Residue-level mutations in a 66-residue minibinder against a Bacillales acetyltransferase

The target is an acetyltransferase from Bacillales, an enzyme of the class that transfers acetyl groups to its substrates; the chain shown may be a single domain of it.

Target sequence: GLPLVRFEVVIHPSAVISGSARIQNGTVVMASSVIQADADVGIHTIVNTGAIVEHDNRIGNYVHLSPGTVLTGGVTVMEGAHLGAGTAVIPGKTIGRWSVTGAGSAVIHDIPDDCTAVGVPARKIK

The site consists of loop residues. One stretch runs from Leu4 to Pro13 and mixes hydrophobic residues with Arg6, Glu8 and His12. Beside it lie Val28, Met30, His44, Ile46 and Asn48, then Tyr62 and His64, and further along Glu79, Gly80, His82, Trp98 and Val100. The surface is thus largely greasy and aromatic, with a few charged or polar points.

Starting binder sequence: PRRLEMEDGTPAFNVDDNGEAIDINVRLKATPDPDKPGYFIIRHTTISPKGEERTVDLVLPFKEKQ

This is the structural model for those sequences.
């Protein structure tokens, strides 16, 4: 039969991860992504291809940072948020729980829980 | 909910002896990638508190636990 597989942190060899970053179990870090100093990443989160998690970011559980997402310094992404490909978030902003950003969104204000925000600048649409 | 199950027949993750919670908001399916030997397609499904499912496929090399 197949070998027993436990749920661990899976890191693509090309990802660049600071020695001071903390990444919890179940999280997958894909090719060419970057996780900088003192970032915290929760359980079962996806840091997808080329995503940038800058210093002091706080990334919750069950988060999906789609390819090319750029989180600048001190950004918080709450549990369950799904950031569409190419989303950019300015420093210090918070993306609320289980919220979604559209692809290419520019987040310049906090995004509330349980909403979808799209555009440049990102605006709640539902 | 005590474990995540992989649909390829690989055993699911278990709660450890300390009783630490294993999240039930995630379901994984790992299948060999027919186009990329040595790689698996990991179908990762997250389930929100409202029951909404979000699925993404990730292509990764298979790694054994050390």
């Amino acid at each position: 039969g197949l070998p027993l597989v436990r749920f661990e942190v899976v890191i693509h060899p090309s990802a660049v991860i600071s020695g001071s970053a903390r990444i919890q179990n179940g999280t997958v870090v894909m090719a060419s992504s970057v996780i900088q100093a003192d970032a915290d990443v929760g359980i079962h989160t996806i840091v997808n291809t080329g995503a940038i998690v800058e210093h002091d970011n706080r990334i919750g559980n069950y988060v999906h940072l789609s390819p090319g997402t750029v989180l600048t310094g001190g950004v918080t992404v709450m549990e369950g948020a799904h950031l569409g490909a190419g989303t950019a978030v300015i420093p210090g902003k918070t993306i609320g729980r289980w919220s979604v950003t559209g692809a290419g969104s520019a987040v310049i204000h906090d995004i509330p829980d349980d909403c979808t925000a799209v555009g440049v600048p990102a605006r709640k649409i539902k | 909910p005590r474990r995540l199950e992989m649909e390829d027949g690989t055993p699911a993750f278990n709660v450890d002896d300390n009783g630490e919670a294993i999240d039930i908001n995630v379901r994984l399916k790992a299948t060999p990638d027919p186009d990329k030997p040595g790689y698996f397609i990991i179908r990762h499904t997250t389930i929100s508190p409202k029951g909404e499912e979000r699925t993404v496929d990730l292509v990764l090399p298979f790694k054994e636990k050390q």

In the starting model, the binder's strand 6 supplies Leu58, which packs against target Val28, Met30 and Ile46, and Leu60, which packs against Met30. Binder Thr46, Ser48 and Pro49 lie against target Trp98, while Asn25 and Val26 reach Tyr62. Binder Arg54 hydrogen-bonds to the backbone of target Gly80. Both chains have a His44, so the chain is always stated.

All structures here are modelled, and every verdict on binding is computed from how a structure prediction model rates the interface, not measured. Each design is compared with the parent sequence, meaning the best design so far.

Design 1. H44F replaces a strand 5 histidine of the binder that packs against target Ile46. The mutation is predicted to be strongly deleterious, and the parent sequence stays as it was. The model gives no reliable placement for Phe44, so its contacts cannot be read. One possible reason is that phenylalanine loses the polar character of histidine, but the contacts do not establish this.

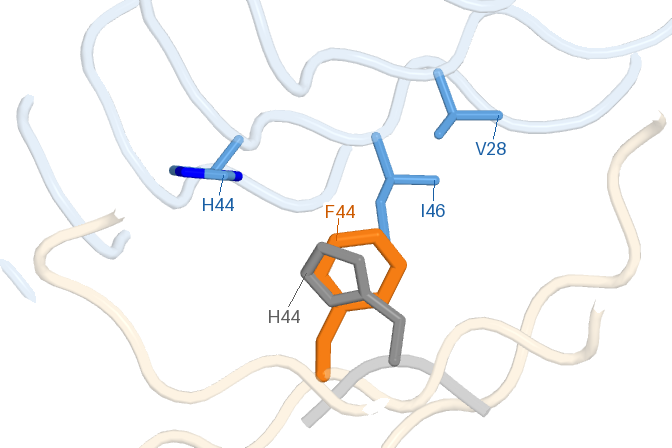
Close-up of H44F laid onto the parent pose, with the old side chain in gray, the new one in orange and target residues Val28, His44 and Ile46 in blue. These views use one predicted model apiece and draw its polar contacts as dashes; the text follows the consensus of the predictions, so the two can differ.

Design 2. K65R alters a loop residue near the binder's C-terminus, where Lys65 makes no lasting contact with the target. This design is predicted to bind about as well as the parent sequence, which is retained. Arg65 also finds no stable partner, although the modelled pose shifts. The neutral result is probably due to the position lying away from the interface and keeping its positive charge.

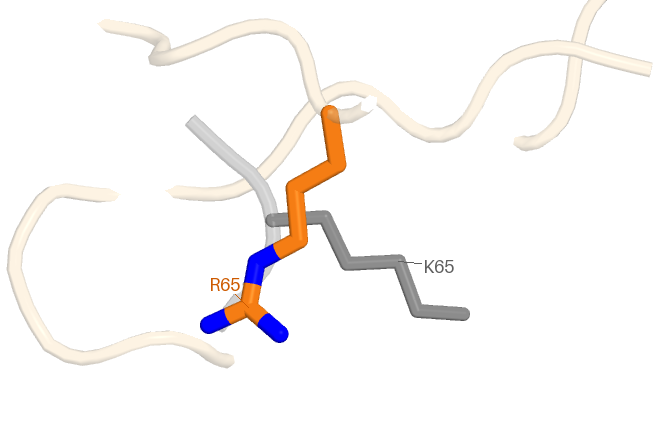
Close-up of K65R, with the old binder laid onto the new pose and no target residue near enough to be drawn.

Design 3. T10R places a long, charged side chain in a binder loop where Thr10 has no stable target contact. The computed effect is neutral, and the mutation is not carried forward. Arg10 only grazes target Ile11, His12 and Pro13. None of these carries a negative charge, which may be why the added positive charge earns nothing.

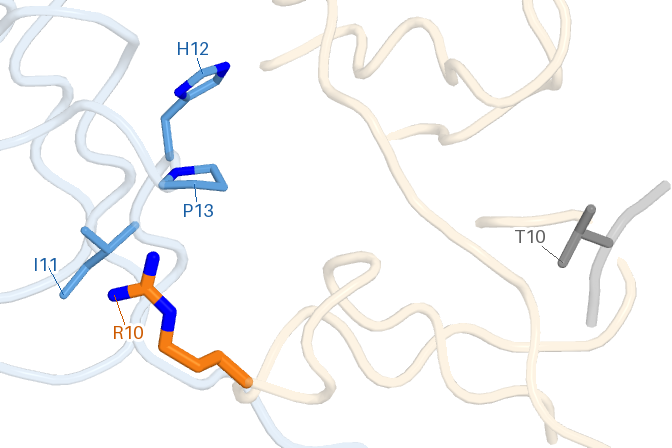
Close-up of T10R, with the old binder laid onto the new pose and target residues Ile11, His12 and Pro13 drawn.

Design 4. I22Q exchanges a hydrophobic residue for a polar one on strand 3 of the binder; Ile22 has no stable target contact. The design is predicted to bind better and becomes the parent sequence. Gln22 now packs against target Leu2. Elsewhere, binder Arg3 forms a salt bridge with target Glu8, and binder Asn14 hydrogen-bonds to Glu8 and to the backbone of Arg6. These added polar contacts may account for the gain, though the model does not show how Gln22 would bring them about.

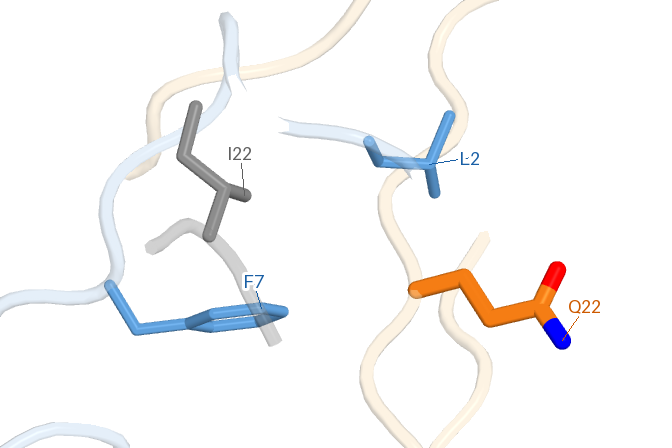
Close-up of I22Q, with the old binder laid onto the new pose and target residues Leu2 and Phe7 drawn.

Design 5. P49F enlarges a loop residue of the binder that packs against target Trp98. A large predicted loss follows, and the parent sequence keeps Pro49. Phe49 has no dependable modelled position, so no new contacts can be described. Although an aromatic residue might seem a natural partner for tryptophan, the bulkier ring may simply be too large for this spot.

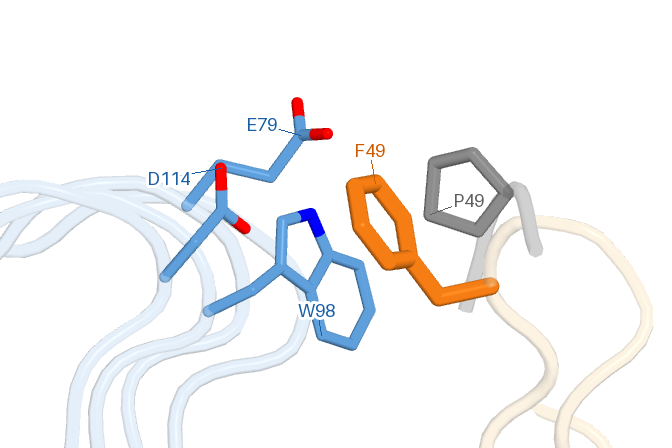
Close-up of P49F laid onto the parent pose, with target residues Glu79, Trp98 and Asp114 drawn.

Design 6. D23Y replaces an acidic strand 3 residue of the binder that both packs against target His44 and hydrogen-bonds to it. The mutation is computed to be unfavorable, so Asp23 remains. Tyr23 covers more surface, packing against target Phe7 and His44, but the hydrogen bond is gone; binder Pro61 also loses its contact with target His12. The likely reason is that extra aromatic packing does not repay the loss of an acidic partner for the histidine.

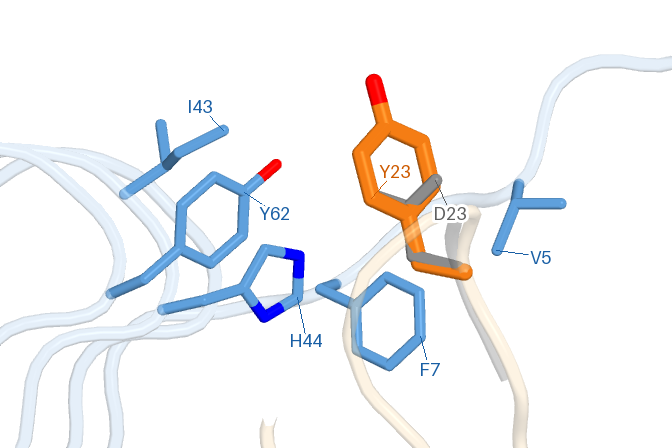
Close-up of D23Y, with target residues Val5, Phe7, Ile43, His44 and Tyr62 drawn.

Design 7. L58A trims a strand 6 leucine that packs against target Val28, Met30 and Ile46. The design is expected to be a far weaker binder, and the mutation is dropped. Ala58 cannot be placed with confidence. Alanine is much smaller than leucine, so it probably leaves this hydrophobic cluster on the target poorly filled.

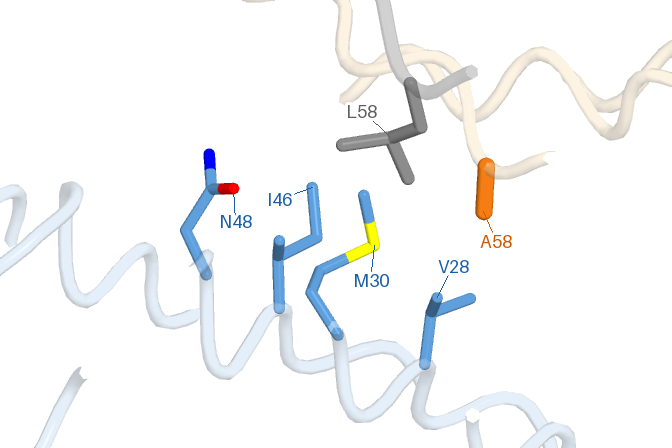
Close-up of L58A, with target residues Val28, Met30, Ile46 and Asn48 drawn.

Design 8. R3H changes a strand 1 residue of the binder whose arginine forms the salt bridge with target Glu8. Despite that contact, the mutation is predicted to be neutral, and the parent sequence keeps Arg3. His3 has no stable target contact, and binder Asn14 loses its hydrogen bond to Glu8, while binder Leu28 gains packing against target Phe7. The salt bridge therefore seems to add little to the predicted binding.

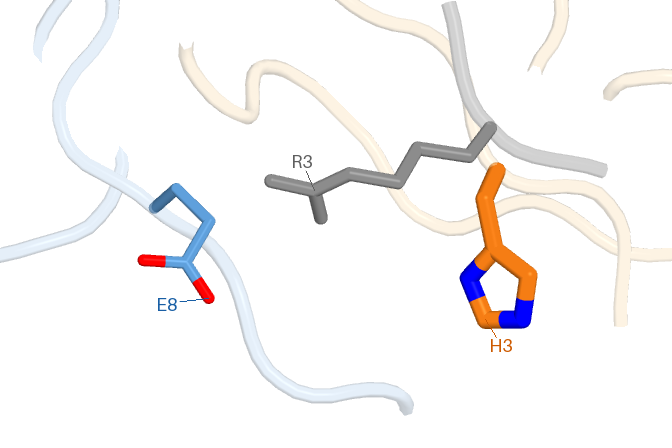
Close-up of R3H, with target residue Glu8 drawn.

Design 9. T46L + L58M changes two binder positions together. Thr46, on strand 5, packs against target Tyr62 and Trp98; Leu58, on strand 6, packs against Val28, Met30 and Ile46. The pair is predicted to bind worse and is not adopted. Both new side chains keep the same target partners, and binder Val56 gains contact with Ile46. However, Asn14 loses its hydrogen bond to Glu8, Arg54 its packing against His82, and Pro61 its contact with His12. Those losses may contribute, but the design cannot show which mutation is responsible.

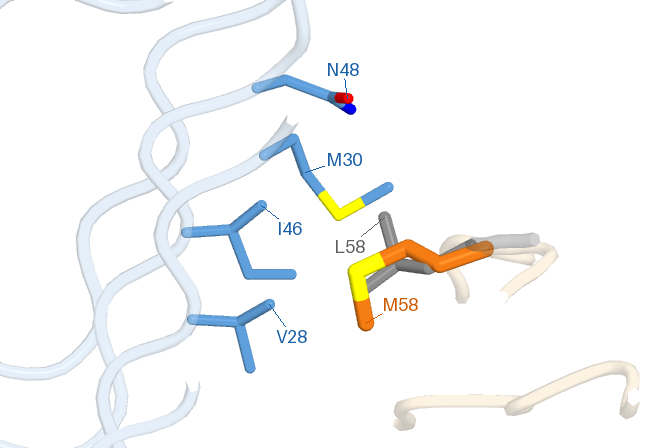
Close-up of L58M from the double mutant, with target residues Val28, Met30, Ile46 and Asn48 drawn.

Design 10. S48Y introduces a large aromatic side chain on strand 5, where binder Ser48 packs against target Trp98. A predicted loss results, and Ser48 is retained. Tyr48 still packs against Trp98, but binder Arg54 loses both its hydrogen bond to the backbone of target Gly80 and its packing against His82, and Asn14 no longer hydrogen-bonds to Glu8. The added bulk may disturb neighboring contacts without adding a new partner.

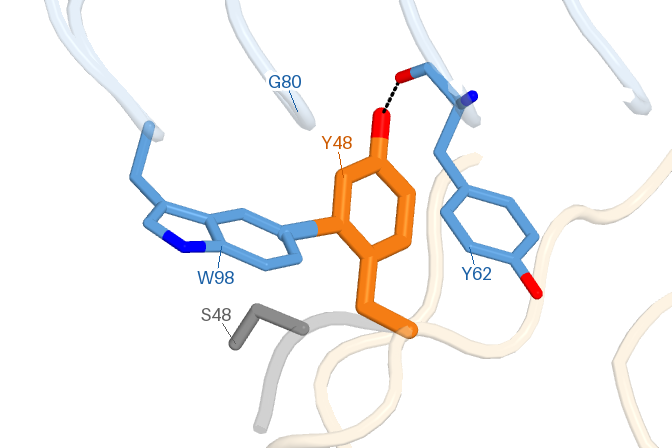
Close-up of S48Y, with target residues Tyr62, Gly80 and Trp98 drawn.

Design 11. N14E puts a negative charge on strand 2 of the binder, where Asn14 hydrogen-bonds to the backbone of target Arg6 and to Glu8. The mutation is predicted to be beneficial and enters the parent sequence. Glu14 packs against Arg6 and shares a backbone-to-backbone hydrogen bond with it. Binder Ala12 gains a similar bond with Glu8, Met6 reaches Val10, and Phe13 exchanges Val28 for Phe7. The Arg3 salt bridge disappears. A plausible reason is that glutamate's charge suits Arg6 and no longer places a hydrogen-bonding asparagine beside Glu8.

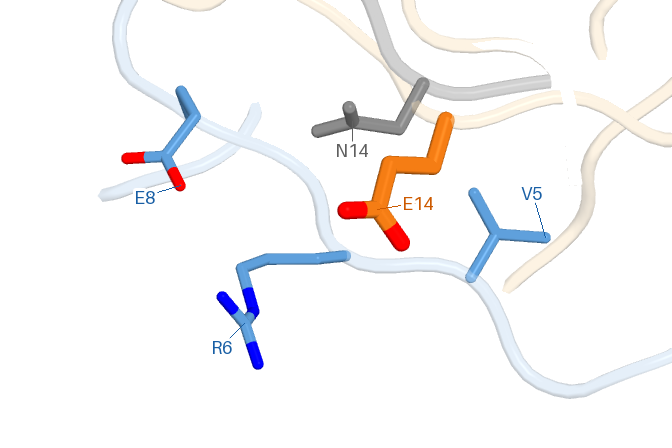
Close-up of N14E, with target residues Val5, Arg6 and Glu8 drawn.

Design 12. Q22P returns to position 22 on strand 3, where in the current parent Gln22 makes only slight contact with target Phe7. The design is computed to be highly unfavorable, and Gln22 stays. Pro22 touches nothing stably. Nearby, Asp23 loses both its packing against Phe7 and its hydrogen bond to target His44, and Met6 leaves Pro13; Val56 gains Ile46. Proline lacks a backbone N–H and fits poorly within strands, so local disruption is the probable cause.

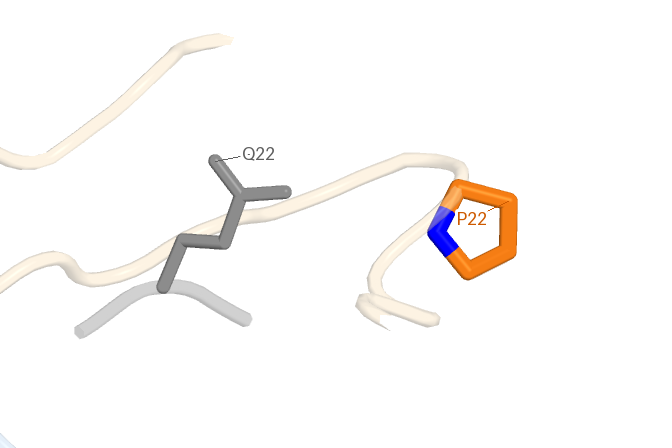
Close-up of Q22P, with the old binder laid onto the new pose and no target residue near enough to be drawn.

Design 13. N25R lengthens a loop side chain of the binder and gives it a positive charge; Asn25 packs against target Tyr62. The design is expected to be a stronger binder and becomes the parent sequence. Arg25 keeps the packing against Tyr62, even as the backbone of binder Ile24 loses a hydrogen bond to that tyrosine and Met6 loses Val10. A long cationic side chain can interact well with an aromatic ring, which may outweigh those losses.

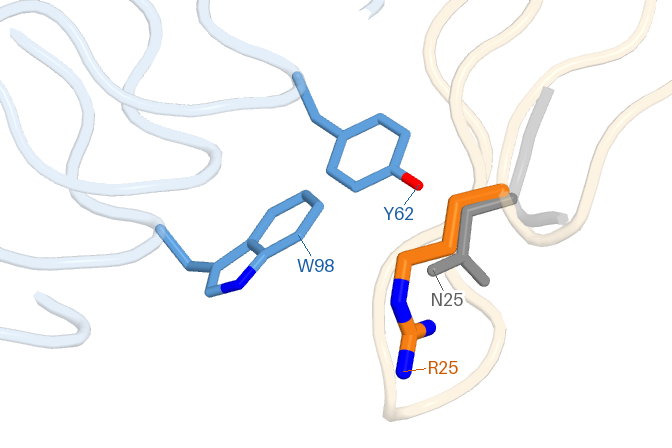
Close-up of N25R, with target residues Tyr62 and Trp98 drawn.

Design 14. V59P affects a strand 6 residue of the binder that makes only slight contact with target Met30. The predicted loss is large, and Val59 remains in the parent sequence. Pro59 actually packs more firmly against Met30, and Leu60 gains His12, but Glu14 loses both its contacts with Arg6 and Pro61 loses His12. As proline is a poor strand residue, damage to the binder's own structure probably outweighs the added packing.

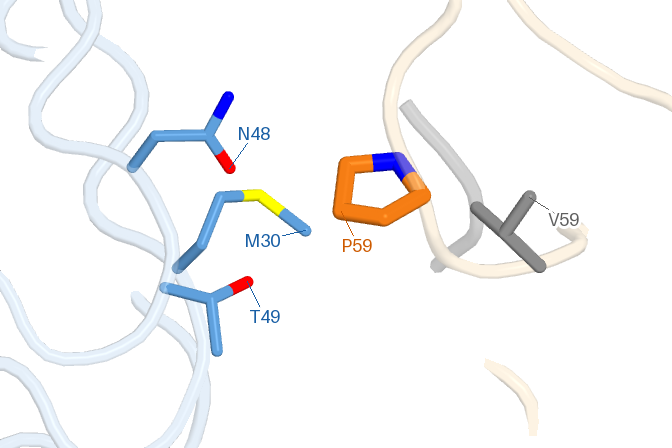
Close-up of V59P, with target residues Met30, Asn48 and Thr49 drawn.

Design 15. R25I tests a hydrophobic side chain at position 25, where the parent's Arg25 packs against target Tyr62. It is predicted to bind much worse, so Arg25 is kept. Ile25 still packs against Tyr62, though binder Thr46 loses its own contact with that residue. Packing alone evidently does not satisfy the model here; the missing positive charge is a likely reason.

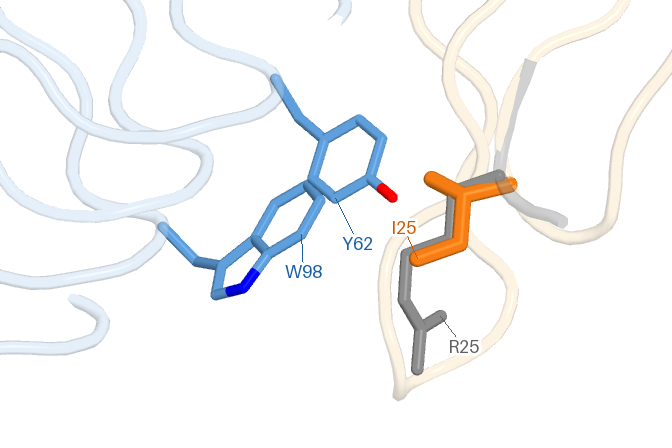
Close-up of R25I, with target residues Tyr62 and Trp98 drawn.

Design 16. F13Y + I24G combines two binder mutations. Phe13, on strand 2, packs against target Phe7 and Val10, while Ile24, in a loop, only brushes Tyr62. Together they are predicted to be beneficial, and both join the parent sequence. Tyr13 and Gly24 retain those respective contacts, and the backbone of Arg25 gains a hydrogen bond to Tyr62. Ala12 loses Val10 and Arg54 loses His82. The new hydrogen bond may help, but the gain cannot be assigned to either mutation.

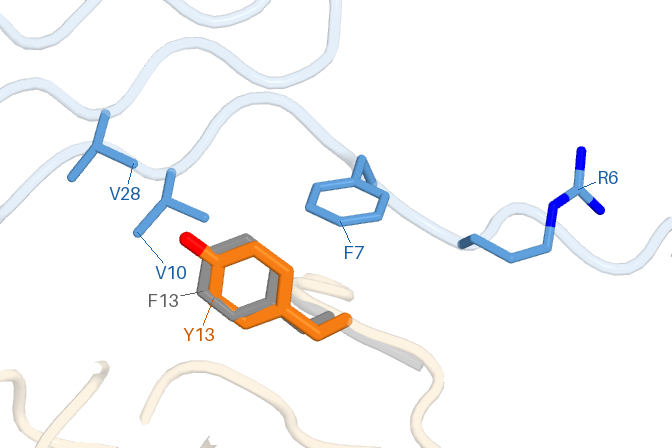
Close-up of F13Y from the double mutant, with target residues Arg6, Phe7, Val10 and Val28 drawn.

Design 17. P61H modifies a strand 6 residue of the binder that makes slight contact with target His12 and Pro13. The computed effect is neutral, and the parent sequence is unchanged. His61 has no stable target contact; Met6 trades Pro13 for Val10, and Arg54 regains His82. Because the original contact was slight, its loss probably costs little.

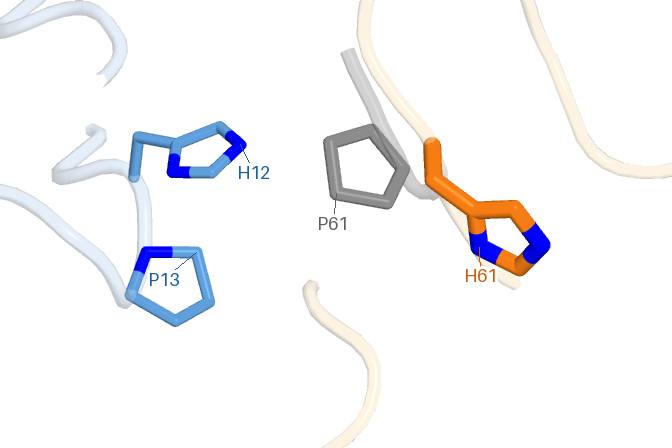
Close-up of P61H, with target residues His12 and Pro13 drawn.

The best design overall is therefore the parent sequence carrying F13Y, N14E, I22Q, I24G and N25R. It is predicted to bind much better than the starting binder, with a confidently modelled interface.

Final binder sequence: PRRLEMEDGTPAYEVDDNGEAQDGRVRLKATPDPDKPGYFIIRHTTISPKGEERTVDLVLPFKEKQ

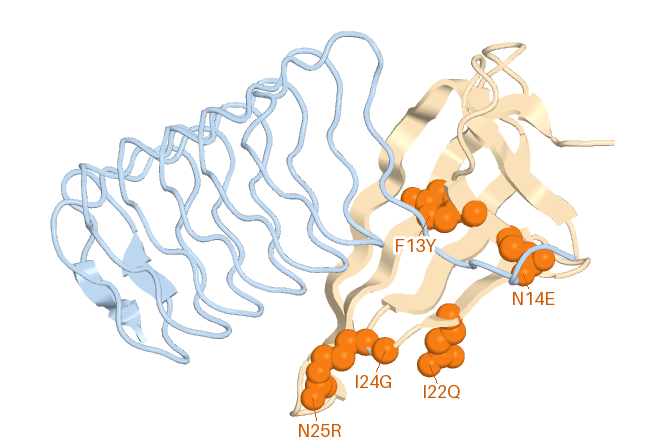
The whole final complex, with the target in pale blue, the binder in pale orange and the side chains that differ from the start as orange spheres.

What this target wants from a binder, as far as the predictions show, is a well-filled hydrophobic center with selected polar contacts around it. Position 58 faces target Val28, Met30 and Ile46 and favors leucine: alanine is heavily penalized, and methionine fares worse, though only in combination with T46L. Near target Trp98, the predictions favor the compact Ser48 and Pro49 over larger aromatic residues.

Charge matters at particular points. An acidic residue at position 23 suits target His44, and glutamate at position 14 is preferred over asparagine beside Arg6. At position 25, against Tyr62, arginine is favored over asparagine, and isoleucine is strongly disfavored even though it packs on the same tyrosine. Binder His44 also appears important, since phenylalanine is poorly tolerated, but the reason remains open. Tyr13 and Gly24 are supported only as a pair.

Positions with little target contact can still matter. Glutamine is favored at position 22, and proline is strongly disfavored both there and at position 59, so prolines within these strands are best avoided. By contrast, the single changes tried at positions 3, 10, 61 and 65 are predicted to make little difference, which makes them less promising places to seek improvement. Overall, the predictions favor preserving the central packing and matching charge locally over adding bulk or counting contacts.